The target is YjaB, a putative N-acetyltransferase from Pseudomonadota: MKHAHGATVRAYSDTADRMQLAEIWLDASRIGHPFLTEEDLLAQQAKVRDVYLPQAENWVAEIDGKPAGFIGLIDNFIGGLFVAPAAHGHGLGKALVLHAAKLKGALEVEVYADNLSAVAFYQRMGFVELLRHAHDDEGRPLEVIRMRRAA

The starting binder is a nanobody of 123 residues: QVQLQESGGGLVQAGGSLRLTCALSERISRFFETGWFRQPPGKEREFVASLFGVRGITHYTDSVKGRFTISRDNAENTLYLQMNSLKTEDTAVYYCAAERVMNLQLPTFRDYWGQGTQVTVSS

In silico complex, binder last:
């Protein structure tokens, strides 16, 4: 599926993409997860590289033939949606979500409630809140919203 | 909150079979990498087998390949470990675990564990 400004969405290739997508996750997460230390970021990046990417159903958004974002799916759940900070403003997040919706129908996601830009993004994509948790899975007092987009 | 409860352990003769069951309080098929670990007497806990979501990817430690099979039943929200051709070396407390590696937007390394079920293989 092709979107405006030369973006294309394609299937993940483990041999070609794994390292680069782990770097996109890291770059985006320094901005999106400021509560993580550098040590935590690097440890999580290793899990993204070695566990999530080989196991999830991943789709890659490219600009000019270069990976610039990805969406990782577990069934119809969005396990991750990340766009390289340098590629913001090209509609890659929307392109990836719409591609996933075409494949899966209904979609679900979890986001921190205090990540207002992510919540607003998913709301614009047609997601609505299903429920909230007062704490994240690490027990931090960071509220989590489960959201769903109907098919 | 993921809660895990193992069952199916017991005493069995070498060469026999047991099936371990892990009941989960949340849907197993969508968000968790799940698996089995074991702690033999006097040893550290070691990985046995794992099962990952949509792709159904399985992994086994070498000593159990061909003898143990991990599987799940989404309707019953349970994880299984079928253990065949049991050896005395398989004697251990077996733990069901769910590893939180699957949600990159909520970064976490927290694992969830059951309380364990004893498997004893006599010669």
């Amino acid at each position: 599926m092709k979107h405006a400004h030369g973006a294309t969405v394609r299937a993940y290739s483990d041999t070609a993409d794994r390292m680069q997508l782990a770097e996109i996750w890291l770059d985006a997460s320094r901005i999106g997860h400021p509560f993580l230390t550098e040590e935590d970021l690097l440890a999580q990046q290793a899990k993204v590289r070695d566990v999530y990417l080989p196991q999830a159903e991943n789709w890659v958004a490219e600009i000019d033939g270069k990976p610039a974002g990805f969406i990782g799916l577990i069934d119809n759940f969005i396990g991750g949606l990340f766009v390289a900070p340098a590629a913001h403003g090209h509609g890659l997040g929307k392109a990836l979500v719409l591609h996933a919706a075409k494949l899966k129908g209904a979609l679900e996601v979890e986001v921190y409630a205090d990540n207002l830009s992510a919540v607003a993004f998913y709301q614009r994509m047609g997601f609505v809140e299903l429920l909230r948790h007062a704490h994240d899975d690490e027990g931090r007092p960071l509220e989590v919203i489960r959201m769903r987009r109907a098919a | 909150q993921v809660q895990l409860q193992e069952s199916g352990g017991g005493l069995v003769q070498a060469g026999g079979s047991l099936r371990l069951t892990c009941a989960l309080s949340e849907r197993i098929s969508r968000f968790f990498e799940t698996g089995w670990f074991r702690q033999p007497p006097g040893k550290e806990r070691e990985f046995v087998a794992s099962l990952f979501g949509v792709r159904g990817i399985t992994h086994y430690t070498d000593s159990v390949k061909g003898r143990f099979t991990i599987s799940r039943d989404n309707a019953e929200n349970t994880l299984y470990l079928q253990m065949n051709s049991l050896k005395t070396e398989d004697t251990a407390v077996y733990y069901c675990a769910a590893e939180r590696v699957m949600n990159l937007q909520l970064p976490t390394f927290r694992d969830y564990w059951g309380q364990g079920t004893q498997v004893t293989v006599s010669s």

The site on the target includes a hydrophobic cluster (Trp25, Val48, Tyr52, Phe70, Phe82), polar helix residues (Gln44, Lys47, Gln55) and an acidic loop (Asp137, Glu138). Numbering is sequential along each chain, and the nanobody's binding loops are called CDR1, CDR2 and CDR3. Every structure and outcome here is a prediction, with nothing measured.

## Variant 1

The starting design has no reliable placement on the target. In its CDR3, this variant changes methionine 102 to isoleucine, leucine 106 to valine and threonine 108 to histidine. It ranks worse and is dropped, with no dependable contacts to explain why.

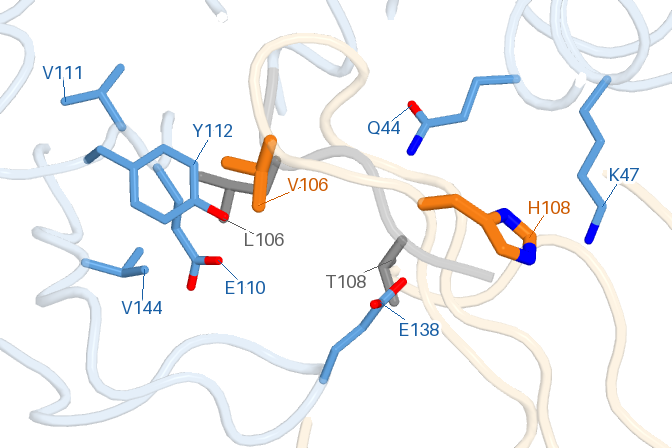
Threonine 108 to histidine and leucine 106 to valine near target Gln44, Tyr112 and Glu138, with old side chains gray, new ones orange and target residues blue. Dashes in these pictures mark polar contacts in a single prediction; a bond that most other predictions lack is treated as absent in the text.

## Variant 2

The changes are phenylalanine 31 to glycine in CDR1, with methionine 102 to glycine and leucine 104 to isoleucine in CDR3. The ranking hardly moves. Placement remains uncertain, and the starting design stays.

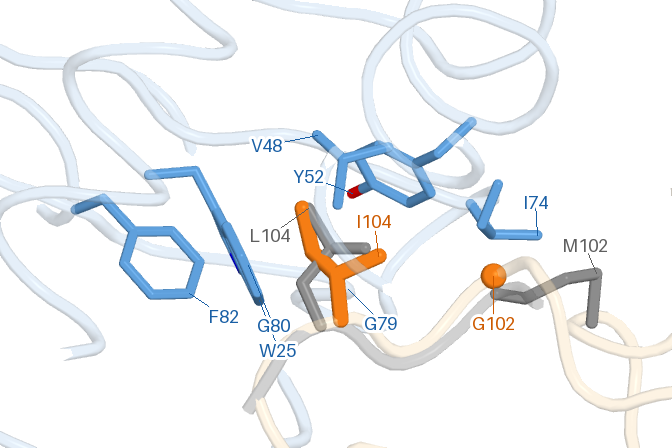
Leucine 104 to isoleucine and methionine 102 to glycine, near target Trp25, Tyr52 and Ile74.

## Variant 3

Arginine 55 to leucine in CDR2 accompanies leucine 106 to asparagine and tyrosine 112 to alanine in CDR3. The combination ranks worse and is set aside. Its model is too uncertain to supply a reason.

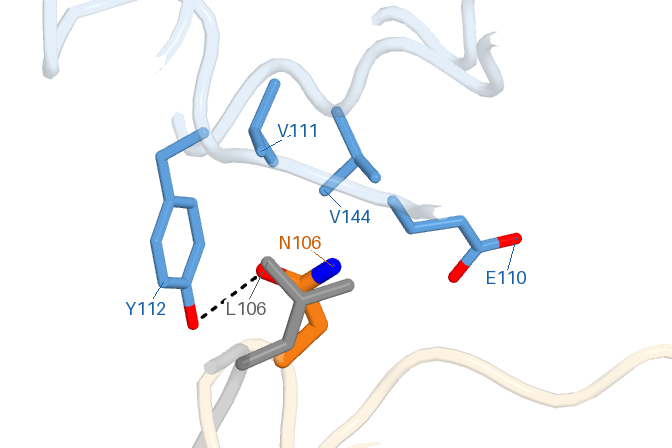
Leucine 106 to asparagine, beside target Glu110, Val111, Tyr112 and Val144.

## Variant 4

CDR3 receives leucine 104 to tyrosine, leucine 106 to alanine and proline 107 to methionine. This ranks worse than the start, which is retained. No dependable pose emerges, but every variant that has fallen so far replaces binder Leu106, suggesting that the leucine is useful.

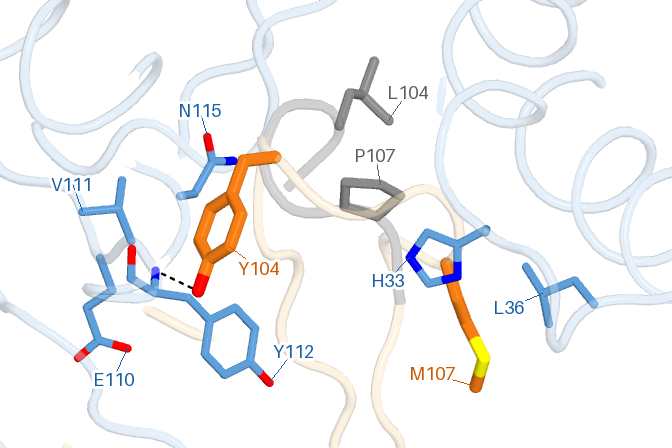
Leucine 104 to tyrosine and proline 107 to methionine near target His33, Leu36 and Tyr112, with the old binder laid onto the new pose.

## Variant 5

The starting design now takes phenylalanine 31 to glutamine, methionine 102 to glycine and threonine 108 to serine. The result ranks far better and becomes the best design so far.

A credible pose appears. Binder Gln31 rests against target Phe77, and Gly102 grazes target Tyr52, Ile74, Phe77 and Gly79. Binder Ser108 hydrogen-bonds to target Glu138 and, through its backbone, to target Gln44 and Lys47. Glycine may give CDR3 the room or flexibility to settle, although it did not suffice in variant 2, so the credit belongs to the combination.

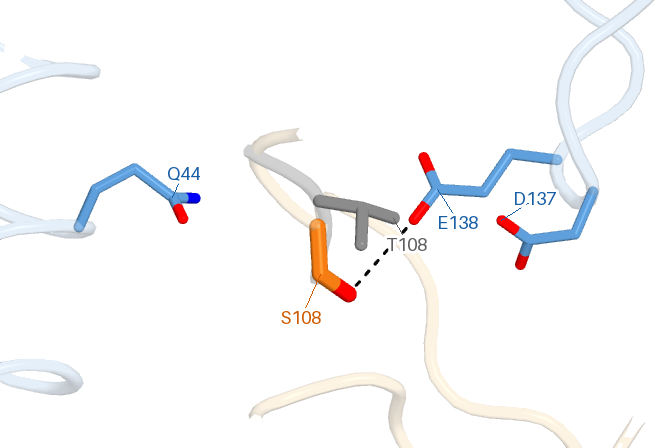
Threonine 108 to serine, near target Gln44, Asp137 and Glu138.

## Variant 6

The changes are valine 54 to proline in CDR2, with serine 108 to alanine and phenylalanine 109 to tryptophan in CDR3. The valine touches target Ile74 and Asp75, the serine makes the bonds just described, and the phenylalanine meets target Leu36 and Asp40. The variant ranks about the same and is not kept.

Binder Pro54 meets target Ala56 and Ile74, Trp109 meets target Gln44, and Ala108 loses the serine's bonds. A new salt bridge from binder Arg27 to target Asp137 may offset that loss.

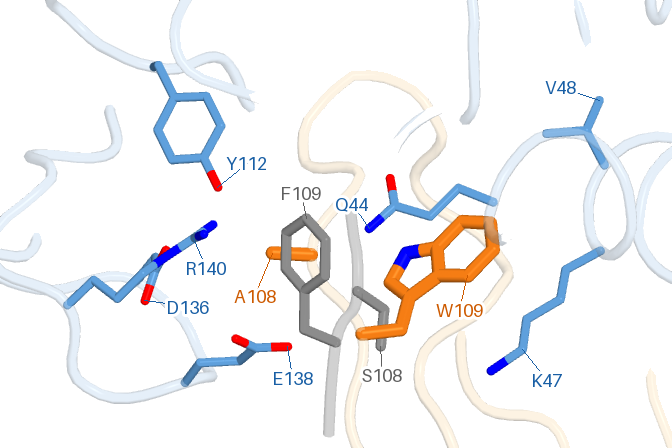
Phenylalanine 109 to tryptophan and serine 108 to alanine, near target Gln44, Lys47 and Glu138.

## Variant 7

This variant combines isoleucine 57 to leucine in CDR2 with leucine 104 to tryptophan. Binder Ile57 lies against target Gln55, while Leu104 sits in the hydrophobic cluster, its backbone bonded to target Trp25 and Gly79. The pair ranks far worse and is discarded. The pose becomes unreliable, plausibly because tryptophan's double ring is too large for the cluster.

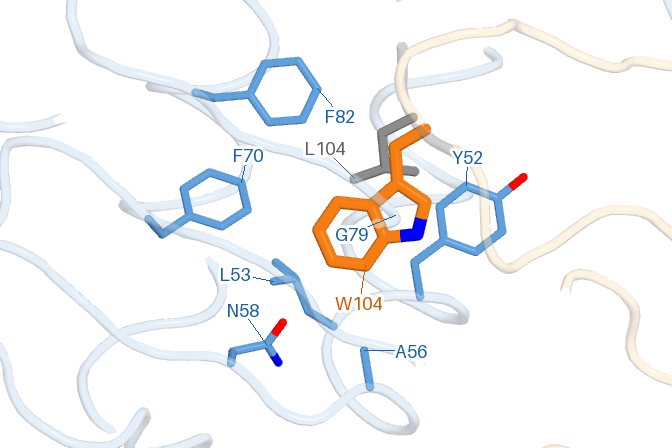
Leucine 104 to tryptophan, near target Tyr52, Phe70 and Phe82.

## Variant 8

Glutamate 33 to isoleucine in CDR1 joins glycine 102 to asparagine and phenylalanine 109 to tyrosine. The glutamate brushes target Val51 and Gln55, the glycine makes only light contacts, and the phenylalanine meets target Leu36 and Asp40. Ranking far worse, the variant is dropped. It has no trustworthy placement, and crowding at binder position 102 is one possible cause.

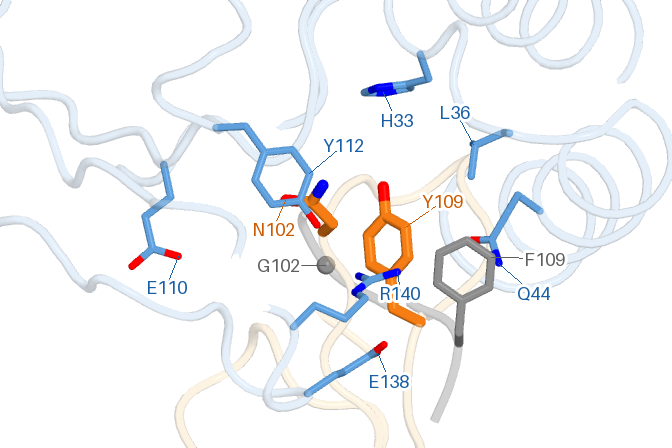
Phenylalanine 109 to tyrosine and glycine 102 to asparagine, laid onto the earlier pose near target Leu36, Gln44 and Glu138.

## Variant 9

In CDR3, the changes are asparagine 103 to histidine and glutamine 105 to tyrosine. The asparagine touches target Phe77 and bonds to the backbone of target Glu110. The glutamine contacts target Gly80, Phe82 and Val111 and bonds to target Tyr122. This design ranks far worse and is not carried forward. Its placement is uncertain, perhaps because rigid rings cannot fit where the slimmer amides do.

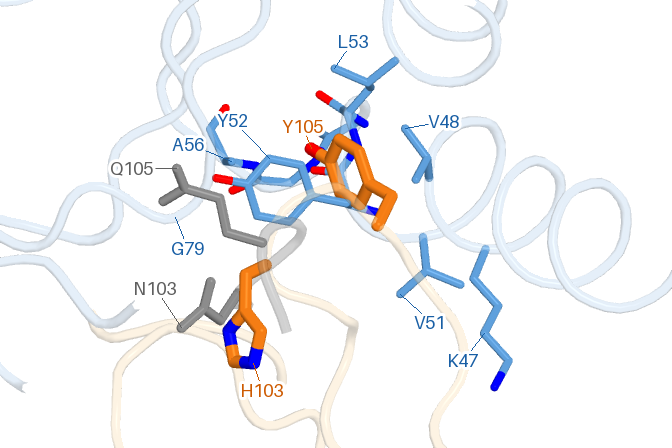
Glutamine 105 to tyrosine and asparagine 103 to histidine, laid onto the earlier pose near target Val48, Tyr52 and Gly79.

## Variant 10

Glycine 102 to alanine comes with proline 107 to isoleucine and serine 108 to alanine. The glycine lies near target Tyr52, the proline against target His33, Leu36 and Gln44, and the serine bonds to target Glu138. The variant ranks far worse and is abandoned. No reliable pose remains. Since Ala108 was tolerated in variant 6, suspicion falls on losing the glycine or proline, both of which can shape a loop.

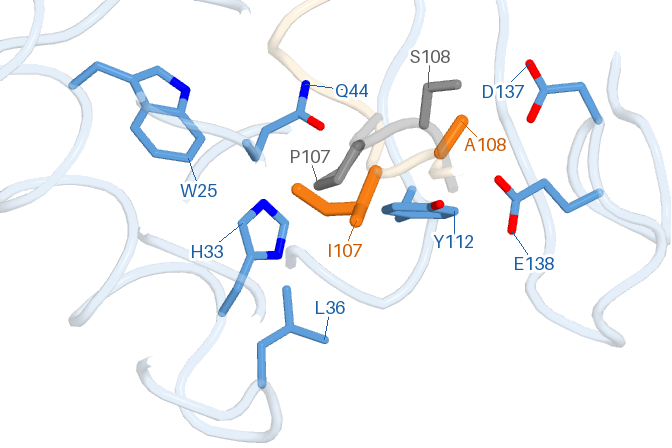
Proline 107 to isoleucine and serine 108 to alanine, near target His33, Leu36 and Gln44.

## Variant 11

Here CDR3 takes arginine 100 to serine, glycine 102 to serine and tyrosine 112 to isoleucine. The arginine forms salt bridges with target Asp137 and Glu138, and the tyrosine hydrogen-bonds to the same loop. The result ranks far worse, leaving variant 5 in place. The pose becomes doubtful, which could reflect lost bonds to the acidic loop, the missing glycine, or both.

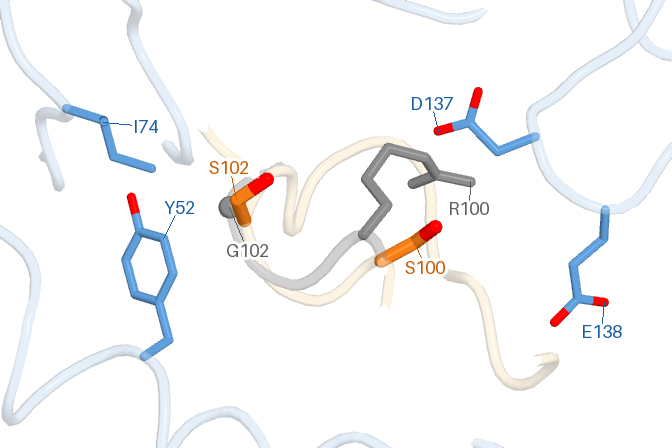
Arginine 100 to serine and glycine 102 to serine, near target Tyr52, Ile74, Asp137 and Glu138.

## Variant 12

The changes are isoleucine 57 to threonine, against target Gln55, and leucine 104 to isoleucine, within the hydrophobic cluster. Together they rank better, giving a new best design so far.

Binder Ile104 keeps the leucine's contacts, while Thr57 adds a hydrogen bond to target Gln55. Backbone bonds also appear from binder Val54 to target Gln55 and from binder Gln105 to target His33. Threonine's hydroxyl plausibly suits the neighboring amide, though neither change is tested alone.

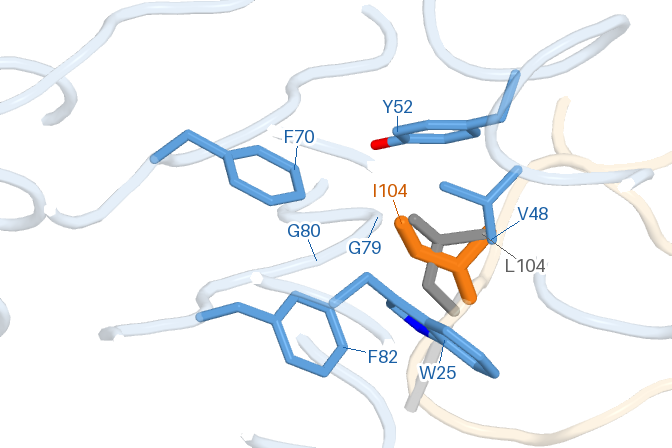
Leucine 104 to isoleucine, among target Trp25, Val48, Tyr52, Phe70 and Phe82.

## Variant 13

Each loop receives a change: glutamine 31 to glycine, glycine 53 to asparagine and glycine 102 to leucine. The glutamine rests on target Phe77, while the glycines skim target Gln55 and the Tyr52 region, respectively. The variant ranks far worse and is dropped.

Binder Leu102 presses against target Tyr52 and Ile74, but Gly31 and Asn53 find no lasting partner, and CDR2 loses contacts with target Val51, Gln55 and Ala56. Filling one space may displace neighboring loops.

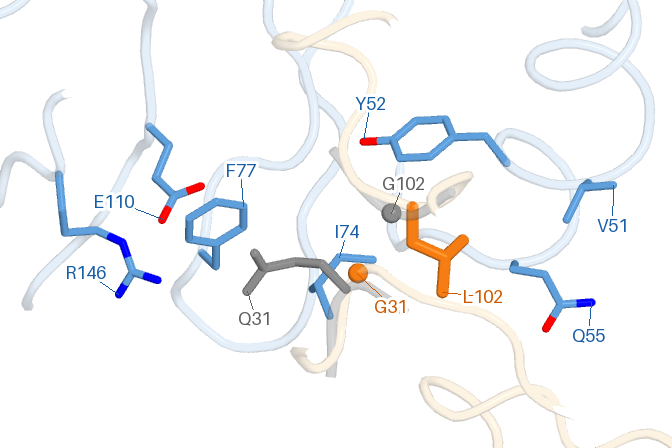
Glycine 102 to leucine and glutamine 31 to glycine, near target Tyr52, Ile74 and Phe77.

## Variant 14

Arginine 100 to serine and tyrosine 112 to glutamine alter two partners of the target's acidic loop, alongside glycine 102 to threonine near target Tyr52. This ranks far worse, so variant 12 stands. As in variant 11, the placement becomes unreliable and the three effects cannot be separated.

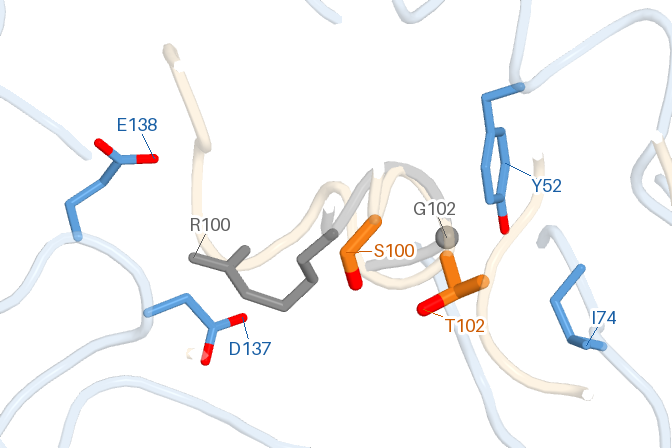
Glycine 102 to threonine and arginine 100 to serine, near target Tyr52, Ile74, Asp137 and Glu138.

## Variant 15

The changes, one per loop, are threonine 34 to valine, glycine 53 to leucine and arginine 110 to lysine. The threonine has no consistent target contact, the glycine grazes target Gln55, and the arginine lies against target Glu138, bonding to it through the backbone. The variant ranks better and becomes the best design so far.

Binder Lys110 keeps the backbone bond, while Val34 and Leu53 make no stable contact, so these residues do not directly explain the gain. The loops may shift: binder Arg30, Gln31 and Arg55 gain contacts with target Asp75, Ile74 and Gln55, respectively, although other CDR2 contacts disappear.

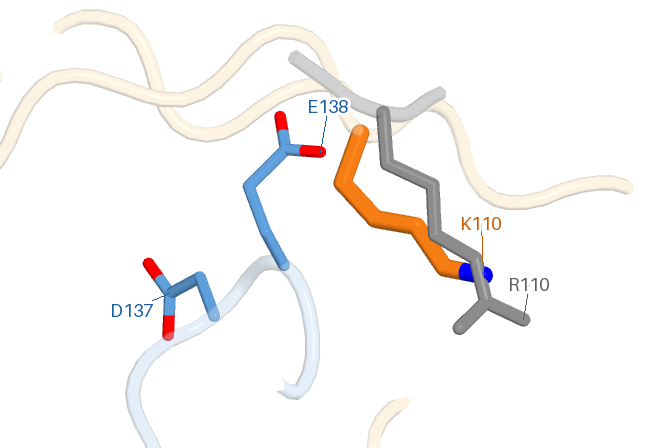
Arginine 110 to lysine, beside target Asp137 and Glu138.

## Variant 16

Arginine 100 to glutamine is paired with phenylalanine 109 to alanine. The arginine now forms salt bridges with target Glu110 and Asp137, and the phenylalanine lies against target Asp40, Ala43 and Gln44. The pair ranks far worse and is not kept.

Binder Gln100 only brushes target Lys47 and Asp137, and Ala109 retains just a backbone bond to target Glu138. Lost charge pairing, lost ring packing or both probably account for the fall.

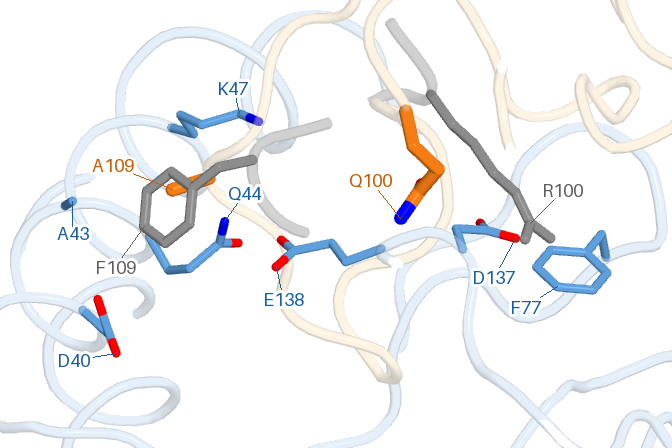
Phenylalanine 109 to alanine and arginine 100 to glutamine, near target Asp40, Ala43, Gln44 and Asp137.

## What the predictions favor

Variant 15 is the best overall, carrying the changes of variants 5, 12 and 15. It ranks far better than the start, with a moderately confident predicted interface: QVQLQESGGGLVQAGGSLRLTCALSERISRQFEVGWFRQPPGKEREFVASLFLVRGTTHYTDSVKGRFTISRDNAENTLYLQMNSLKTEDTAVYYCAAERVGNIQLPSFKDYWGQGTQVTVSS

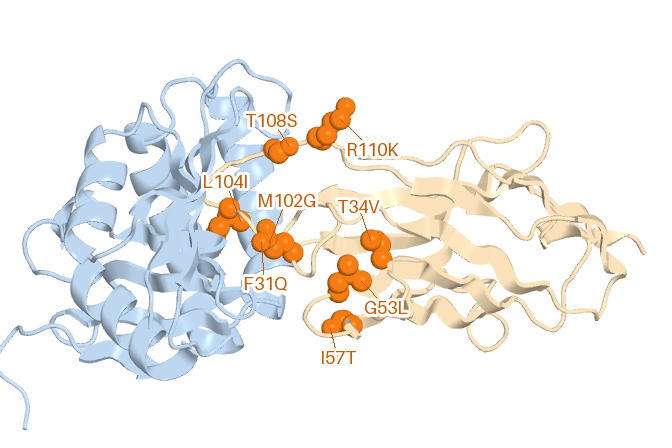
The final complex, with the target pale blue, the binder pale orange and side chains that differ from the start as orange spheres.

CDR3 carries most of the modelled interface. The predictions favor a branched aliphatic residue at binder position 104 for the hydrophobic cluster, flanked by the amides Asn103 and Gln105. They also favor binder Leu106 against target Val111, Tyr112 and Val144, and binder Pro107 against target His33 and Leu36. The binder meets the acidic residues with a positive Arg100 and a small Ser108, and covers the nearby helix with Phe109. In the other loops, polar Gln31 and Thr57 suit target Phe77 and Gln55, respectively.

The predictions disfavor any replacement of binder Gly102, rings at 103 to 105, and loss of Leu106, Pro107, the charge at 100 or the ring at 109. Because every variant combines changes, each preference remains an inference.